# Reviewing a nanobody interface with 7,8-dihydroneopterin aldolase

The starting design is a 121-residue nanobody (VHH) modelled against a helical face and the C-terminal tail of 7,8-dihydroneopterin aldolase, a folate-pathway enzyme, from an Acidobacteriota bacterium.

Target sequence: MTDRIIVSGIRFHARHGATRLEREIGVRYFVSVEMEKDLHTSMASDSLEDTVDYAKVHQVVLEVARSEPFYLLETLAGEVAGRLLANFPILAVHVEIRKETPVLDGIVDWVGVKIERRQGDKIPLRGEPS

Starting nanobody: QVQLQESGGGLVQAGGSLRLSCTYSGQTSSIYAMGWFRQAPGKERETVATITGYYGNTQYADAVKGRFTISRDNAKDTVYLEMNSLKPEDTAVYYCASATYLRGRGEYDNWGQGTQVTVSS

This is the structural model for those sequences.
């Protein structure tokens, strides 16, 4: 069983979505992340240096949320997952994103996606001189 | 946006040493890689050293291997270039740059203003 660090229920207002109205007015979002990491070392050391600082994780999620707009929830979730894997020593990340009070014909509390991404392959780099 | 500021350049005699610093700020979670690049007068900009990903994988141009060391201090939001055994051929403007992560790729799209390194005989 893999240990996890969780940041649950990060809430923010942001201008993502496939419709122009969503991007002009913004919508309320809920984001939860769960990160797989072996916590044995930090359990013994009680040192922030040996774990994942969840304050920094929260900051990363908000930075992605405040970046250029994403049209699809899964694209936004994928960016959150990718940024977390790039910035923290984790084996995997589980991301849930909800768009609250979506504009649909009828009353729906939220629509959402859940994704999982694992620490993986090298990322291509471009713009590097010779 | 990511902001970069280089420092530490100057005049040094051949065989000498310098340490360049590059502080970064802003939306630093977008940074996937950092690098030092240089451009001598009349030459194209070239890669000197890069540091990539969370684990800090380093790569060096052949011309500087064994003499230069790139390192990163995440607590100070700073990347360093330790330059030893400097040669007149190392004379150039040295630039710090960062590669932004987006949708599974990185791109060097933020560049500092550069710092002059001059190595005299």
């Amino acid at each position: 069983m893999t240990d996890r660090i969780i940041v649950s229920g990060i809430r923010f207002h942001a201008r993502h979505g496939a419709t122009r109205l969503e991007r002009e007015i913004g919508v309320r979002y809920f984001v939860s992340v769960e990160m797989e990491k072996d916590l044995h070392t930090s359990m013994a050391s009680d040192s922030l240096e040996d774990t994942v600082d969840y304050a920094k994780v929260h900051q990363v999620v908000l930075e992605v949320a405040r970046s250029e707009p994403f049209y699809l929830l899964e694209t936004l979730a994928g960016e959150v997952a990718g940024r977390l894997l790039a910035n923290f020593p984790i084996l995997a990340v589980h991301v849930e994103i909800r768009k609250e009070t979506p504009v649909l014909d009828g009353i729906v509390d939220w629509v959402g996606v859940k994704i999982e991404r694992r620490q993986g392959d090298k990322i291509p780099l471009r713009g590097e001189p010779s | 946006q990511v902001q970069l500021q280089e420092s530490g350049g100057g005049l040094v005699q051949a065989g000498g040493s310098l340490r360049l610093s590059c502080t970064y700020s802003g939306q630093t979670s977008s940074i996937y890689a950092m690098g030092w690049f240089r451009q001598a007068p009349g030459k194209e900009r070239e890669t000197v050293a890069t540091i990539t990903g969370y684990y800090g994988n380093t790569q060096y141009a052949d011309a500087v291997k064994g003499r230069f060391t790139i390192s990163r201090d995440n607590a100070k939001d700073t990347v360093y270039l330790e330059m030893n055994s400097l040669k007149p051929e190392d004379t150039a403007v040295y630039y710090c740059a960062s590669a932004t992560y987006l949708r599974g790729r990185g791109e060097y799209d933020n560049w500092g203003q550069g710092t002059q390194v001059t190595v005299s005989s």

Numbering runs sequentially along each chain and follows no antibody scheme. All structures and outcomes here are computed by structure prediction, and none is measured in a laboratory.

The binder's CDR1 reaches the helices around target V60 and N87, and CDR2 lies beside target A86 to P89. CDR3 stretches from target F70 and E79 to the tail, where it pairs with the backbone of P124 and R126. Binder framework residues F37, R45, T47 and W111 gather around target P129.

Each trial makes one replacement in the parent, meaning the best design so far. Replaced residues always belong to the binder.

## Trial 1: Y32F

Y32 in CDR1 rests against I123 and L125 of the target's tail. Phenylalanine keeps the ring and drops the hydroxyl. The modelled interface deteriorates, and the variant cannot be placed with confidence. The hydroxyl may help organize the binder's loops, but it has no identified bond to the target, so the cause is unclear.

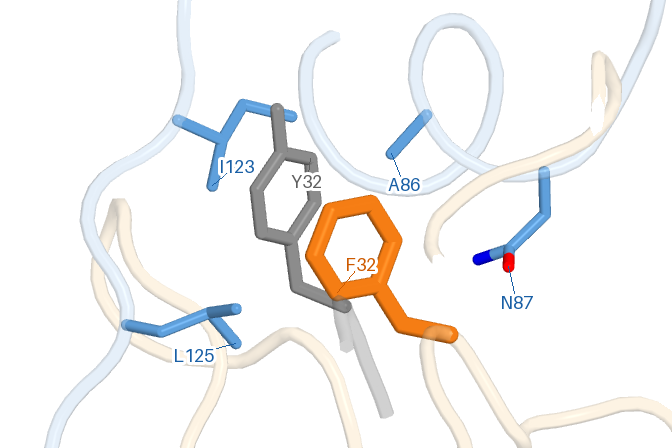
Y32F near target A86, N87, I123 and L125, with the old side chain gray, the new one orange and target residues blue, as in all the close-ups. In every panel, a dashed line is a polar contact in that particular model; only those that persist from model to model count as bonds in the text.

## Trial 2: Y54R

Y54 in CDR2 makes a backbone-to-backbone hydrogen bond with target A86 and lies against N87, F88 and P89. Arginine substitutes a long, charged side chain. This replacement is predicted to impair binding, and no reliable pose emerges. A positive charge may be awkward beside this uncharged patch.

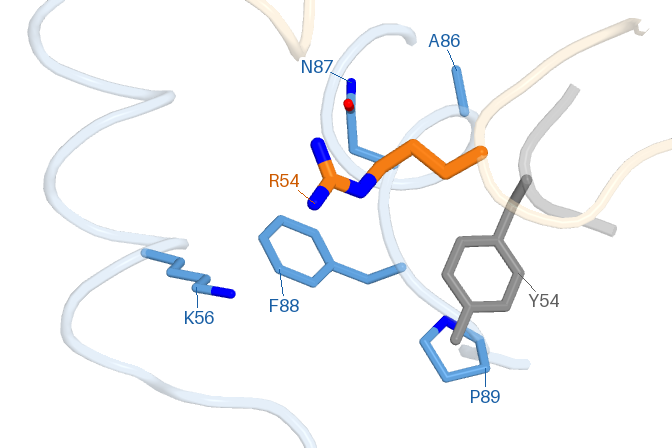
Y54R laid onto the parent's pose, with target K56 and A86 to P89.

## Trial 3: Y108D

Y108 in CDR3 pairs its backbone with target R126 and covers G127 and E128. With aspartate here, computed binding goes down and the binder's position becomes uncertain. The short acid probably cannot cover the tail as a ring does, and target E128 may repel it.

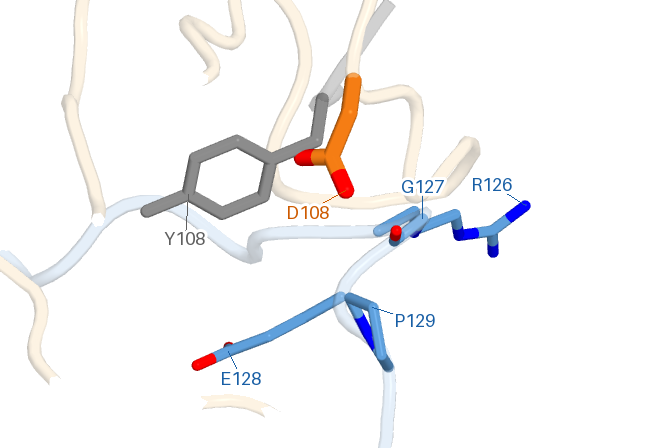
Y108D superimposed on the parent's pose, beside target R126 to P129.

## Trial 4: G53E

G53 in CDR2 only grazes target A86. Glutamate adds both bulk and charge, and the variant comes out behind in the prediction, without a dependable pose. There may be little room here, or the loop may need a backbone shape that glycine adopts more easily.

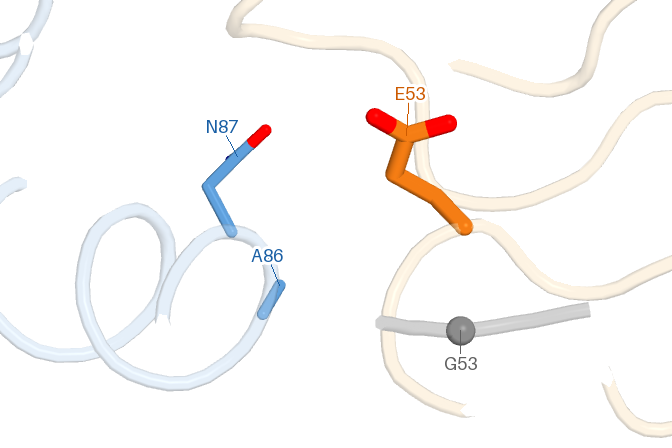
G53E laid onto the parent's pose, near target A86 and N87.

## Trial 5: Y54N

Asparagine offers a smaller, neutral amide in place of the tyrosine that contacts target A86 to P89. The replacement is expected to hurt, and again the model settles on no convincing arrangement. Charge alone therefore cannot account for both results at this position. Perhaps neither polar side chain repays the cost of shedding water against this surface.

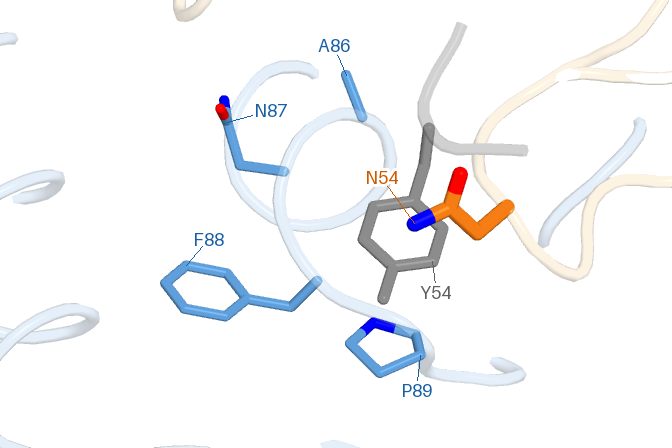
Y54N with target A86, N87, F88 and P89.

## Trial 6: S29Y

S29 in CDR1 touches target V60 and hydrogen-bonds to E63 and R83, while its backbone bonds to N87. Tyrosine puts a large ring in its place. The modelled interface improves, and S29Y is carried forward.

Y29 gives up the bonds to E63 and R83, keeps the backbone bond, and nestles against target K56, V60, N87 and F88. Binder Y108 also gains contact with target L125. Burying a broad nonpolar surface is probably worth more here than the serine's hydrogen bonds, which must compete with water.

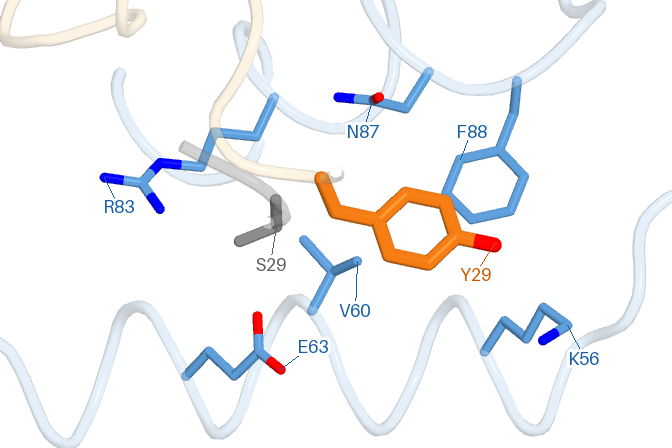
S29Y among target K56, V60, E63, R83, N87 and F88.

## Trial 7: G106I

G106 in CDR3 forms backbone hydrogen bonds with target P124 and R126. Isoleucine introduces a branched, nonpolar side chain, and computed binding goes down.

I106 keeps both pairings and adds contact with target I123 and L125. Other contacts rearrange: binder Y32 reaches target A86, for example, but Y29 leaves F88 and Y108 leaves E128. Accommodating a side chain here seems to disturb the wider fit, despite the extra local packing.

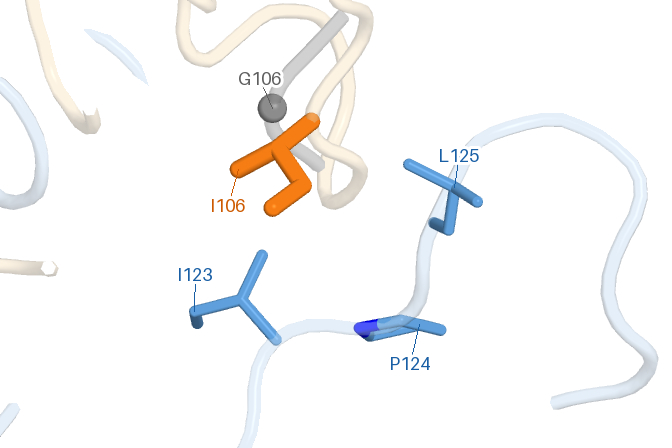
G106I beside target I123, P124 and L125.

## Trial 8: G106F

The same glycine, paired with target P124 and R126, now becomes a flat aromatic residue. The variant comes out behind in the prediction. F106 touches target L125 but loses both backbone pairings. Binder R103 also loses its backbone bond to target E79, and Y108 leaves E128. Together, the two replacements suggest that glycine lets CDR3 lie against the tail without straining other contacts.

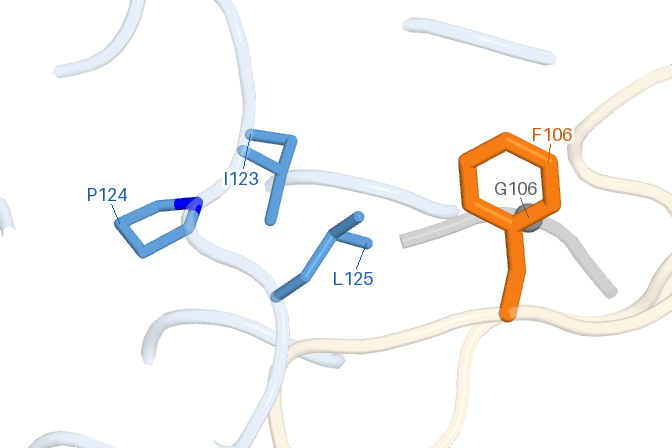
G106F beside target I123, P124 and L125.

## Trial 9: T28I

T28 in CDR1 has only a glancing contact with target N87. Isoleucine keeps the branched shape but is larger and has no hydroxyl. This replacement is predicted to improve binding by a large margin, and it joins S29Y in the parent.

I28 is just as peripheral as the threonine, so the contacts do not explain the gain. It might stabilize the shape of CDR1 next to Y29.

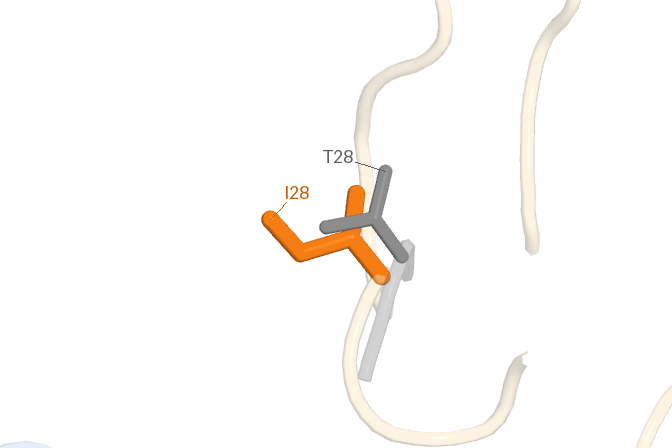
T28I, with no target residue close enough to be drawn.

## Trial 10: Y29R

In the current parent, Y29 lies against target K56, Q59, V60, N87 and F88 and bonds to N87 through its backbone. With arginine, the modelled interface deteriorates sharply and no trustworthy pose remains. Arginine could in principle pair with target E63, but it brings positive charge near K56 and R83. As with serine, the likely shortcoming is poor coverage of V60 and F88.

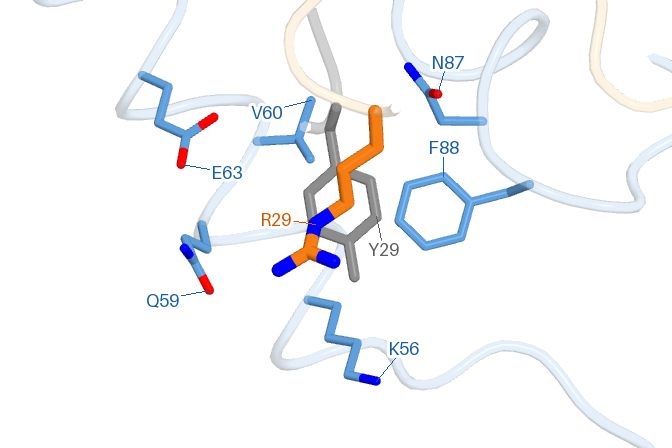
Y29R among target K56, Q59, V60, E63, N87 and F88.

## Trial 11: Y54G

Y54 still contacts target N87, F88 and P89, with a backbone bond to A86. Glycine removes the side chain entirely. Computed binding goes up, and Y54G is kept alongside T28I and S29Y.

G54 forms backbone hydrogen bonds with both L85 and A86 of the target. Binder Y55 gains contact with target I90, and R103 forms a salt bridge with E68. Glycine probably lets CDR2 approach more closely or turn more freely. Arginine and asparagine, tried in an earlier parent, may have sacrificed the ring's packing without offering that freedom.

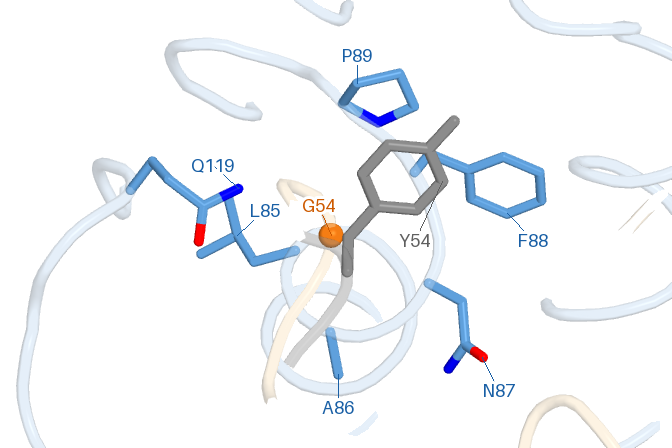
Y54G with target L85 to P89 and Q119.

## Trial 12: Y108F

Y108 now covers target L125, G127 and E128 and pairs with the backbone of R126. Removing its hydroxyl is expected to hurt. F108 retains all those contacts, and binder Y32 gains one with target L125, but the salt bridge from binder R103 to target E68 disappears. The local contacts offer no explanation; the hydroxyl may help position CDR3 as a whole.

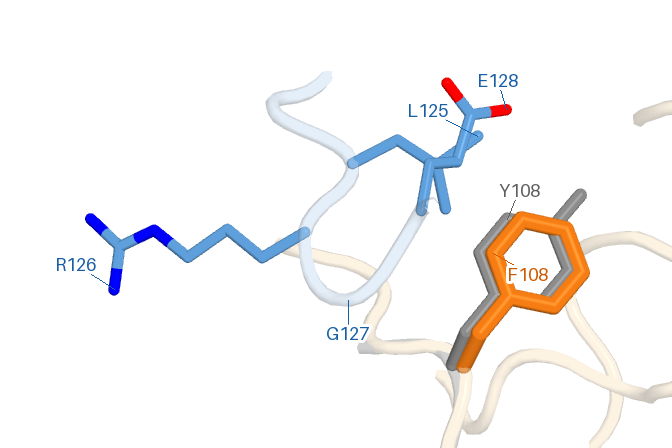
Y108F along target L125 to E128.

## Trial 13: Y101N

Y101 in CDR3 spans target E79, G82 and R83 on a helix and I123 on the tail. With the much smaller asparagine, the design comes out far behind in the prediction.

N101 makes no lasting contact. Binder F37 loses target E128, and R45 and T47 lose P129. New hydrogen bonds from binder Y55 and R72, to target P89 and N87 respectively, do not compensate. The ring probably fills the space above G82 and links the helix to the tail.

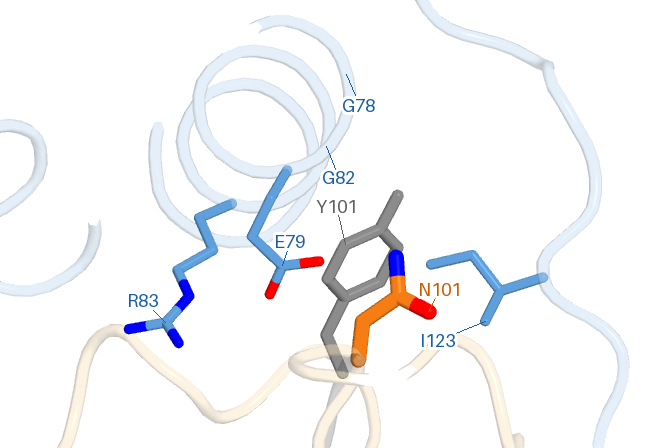
Y101N with target G78, E79, G82, R83 and I123.

## Trial 14: G104Y

G104 in CDR3 lightly brushes target I123 and P124. Placing tyrosine here is predicted to impair binding severely. Y104 only skims target L125, G127 and E128, while binder F37, R45 and T47 all lose P129. Binder Y55 and R72 gain contacts around target N87 to L91. The added bulk likely reshapes CDR3 and draws the tail away from the framework.

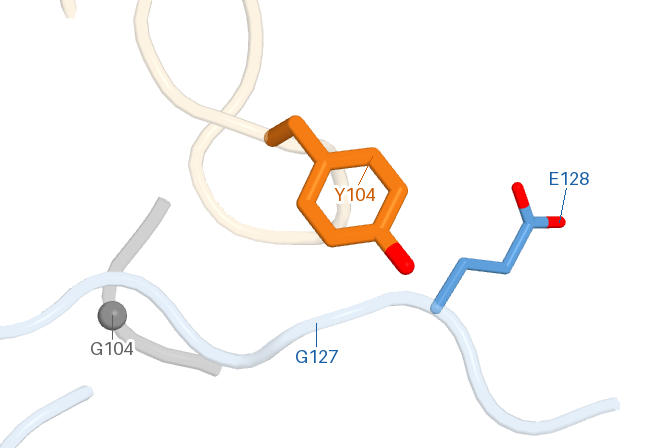
G104Y near target G127 and E128, with the parent laid onto the new pose.

## Trial 15: I31F

I31 in CDR1 meets the target through a backbone hydrogen bond to N87. When it becomes phenylalanine, computed binding drops steeply and the model finds no secure placement. Isoleucine's side chain may support the loop from within, in a space that a ring does not fit.

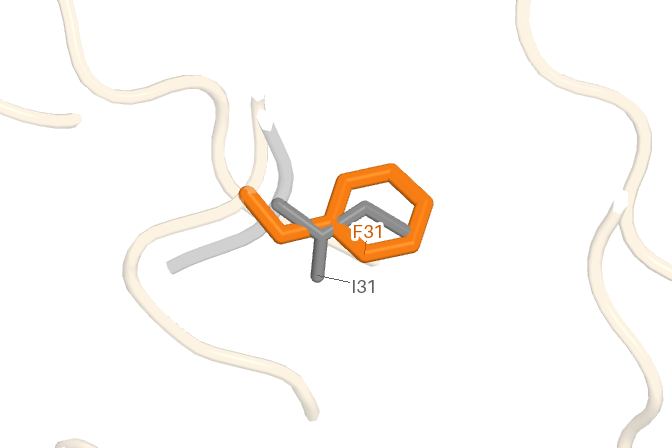
I31F, with no target residue near enough to appear.

## Trial 16: G104R

The glycine skirting target I123 and P124 now becomes arginine, which is long but more flexible than tyrosine. The modelled interface deteriorates greatly. R104 finds no stable partner and the pose shifts, separating binder Y32 from target I123 and F37 from E128 and P129. Two unlike side chains fare similarly here, suggesting that the loop needs glycine's small size or backbone freedom.

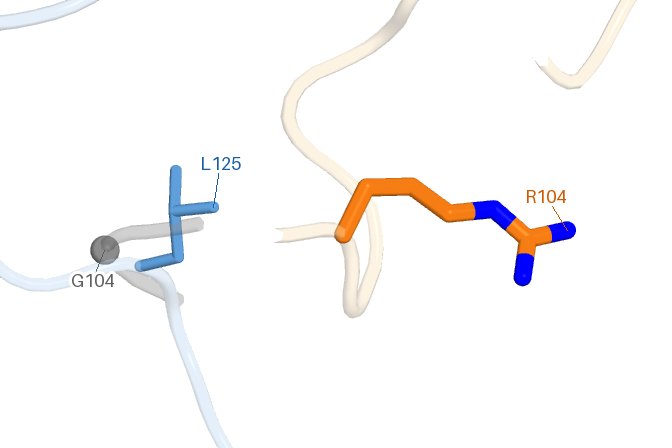
G104R near target L125, with the parent superimposed on the new pose.

## Trial 17: T100S

T100 in CDR3 has no consistent contact with the target, and serine differs from it by one methyl group. The replacement is expected to hurt considerably. S100 also stays clear of the target, yet the binder moves: Y32 leaves target I123, and F37 leaves E128 and P129. The effect is presumably indirect, with threonine's branched side chain bracing the loop next to Y101.

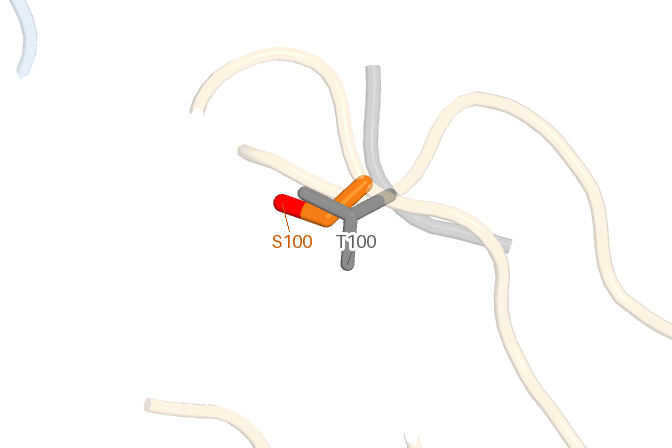
T100S, with no target residue close enough to show.

## Trial 18: R103A

R103 in CDR3 forms a salt bridge with target E68, hydrogen-bonds to the backbone of P69 and lies against F70 and T75. Its own backbone bonds to E79. Trimming it to alanine is predicted to impair binding heavily.

A103 holds none of these contacts, and the shifted binder again loses tail contacts through Y32 and F37. Arginine probably anchors the loop with both its charged tip and its long stem.

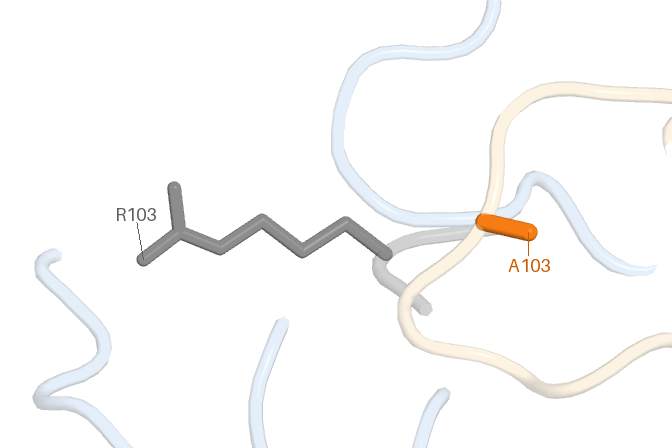
R103A with the parent laid onto the new pose and no target residue close enough to be drawn.

## The final design

The best design is the one from trial 11, carrying T28I, S29Y and Y54G. It comes out far ahead of the start in the prediction, and its interface is modelled with confidence.

Final nanobody: QVQLQESGGGLVQAGGSLRLSCTYSGQIYSIYAMGWFRQAPGKERETVATITGGYGNTQYADAVKGRFTISRDNAKDTVYLEMNSLKPEDTAVYYCASATYLRGRGEYDNWGQGTQVTVSS

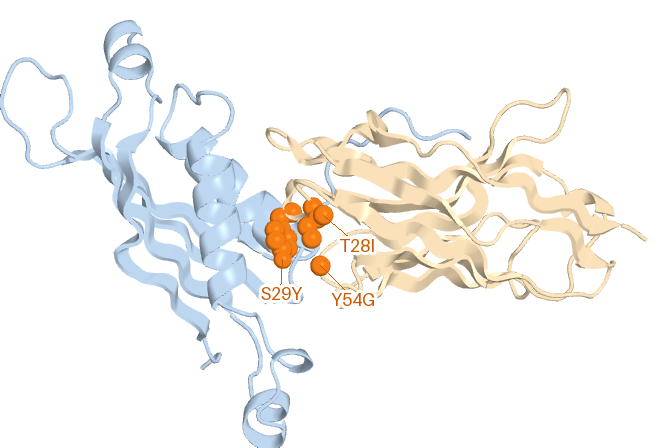
The whole final complex, with the target pale blue, the binder pale orange and the side chains that differ from the start as orange spheres.

## What this target wants from a binder

On the helical face, the predictions favor tyrosine at binder position 29, covering target V60 and F88, and at 101, bridging the G82 helix and I123. Arginine at 103 suits the acidic and nonpolar patch around target E68 and F70.

They also favor close backbone pairing: binder G54 with target L85 and A86, and G106 and Y108 with the tail around R126. Tyrosine is preferred to phenylalanine at binder positions 32 and 108. Framework contacts with target E128 and P129 look worth preserving, since several of the largest predicted losses weaken them, although those framework residues are never varied.

Binder I28, I31 and T100 are favored despite little side-chain contact with the target, possibly because they shape the loops. The predictions argue against bulky side chains at the binder's glycines 53, 104 and 106, against arginine at 29 or 54, asparagine at 54 and aspartate at 108, and against shortening Y101 or R103.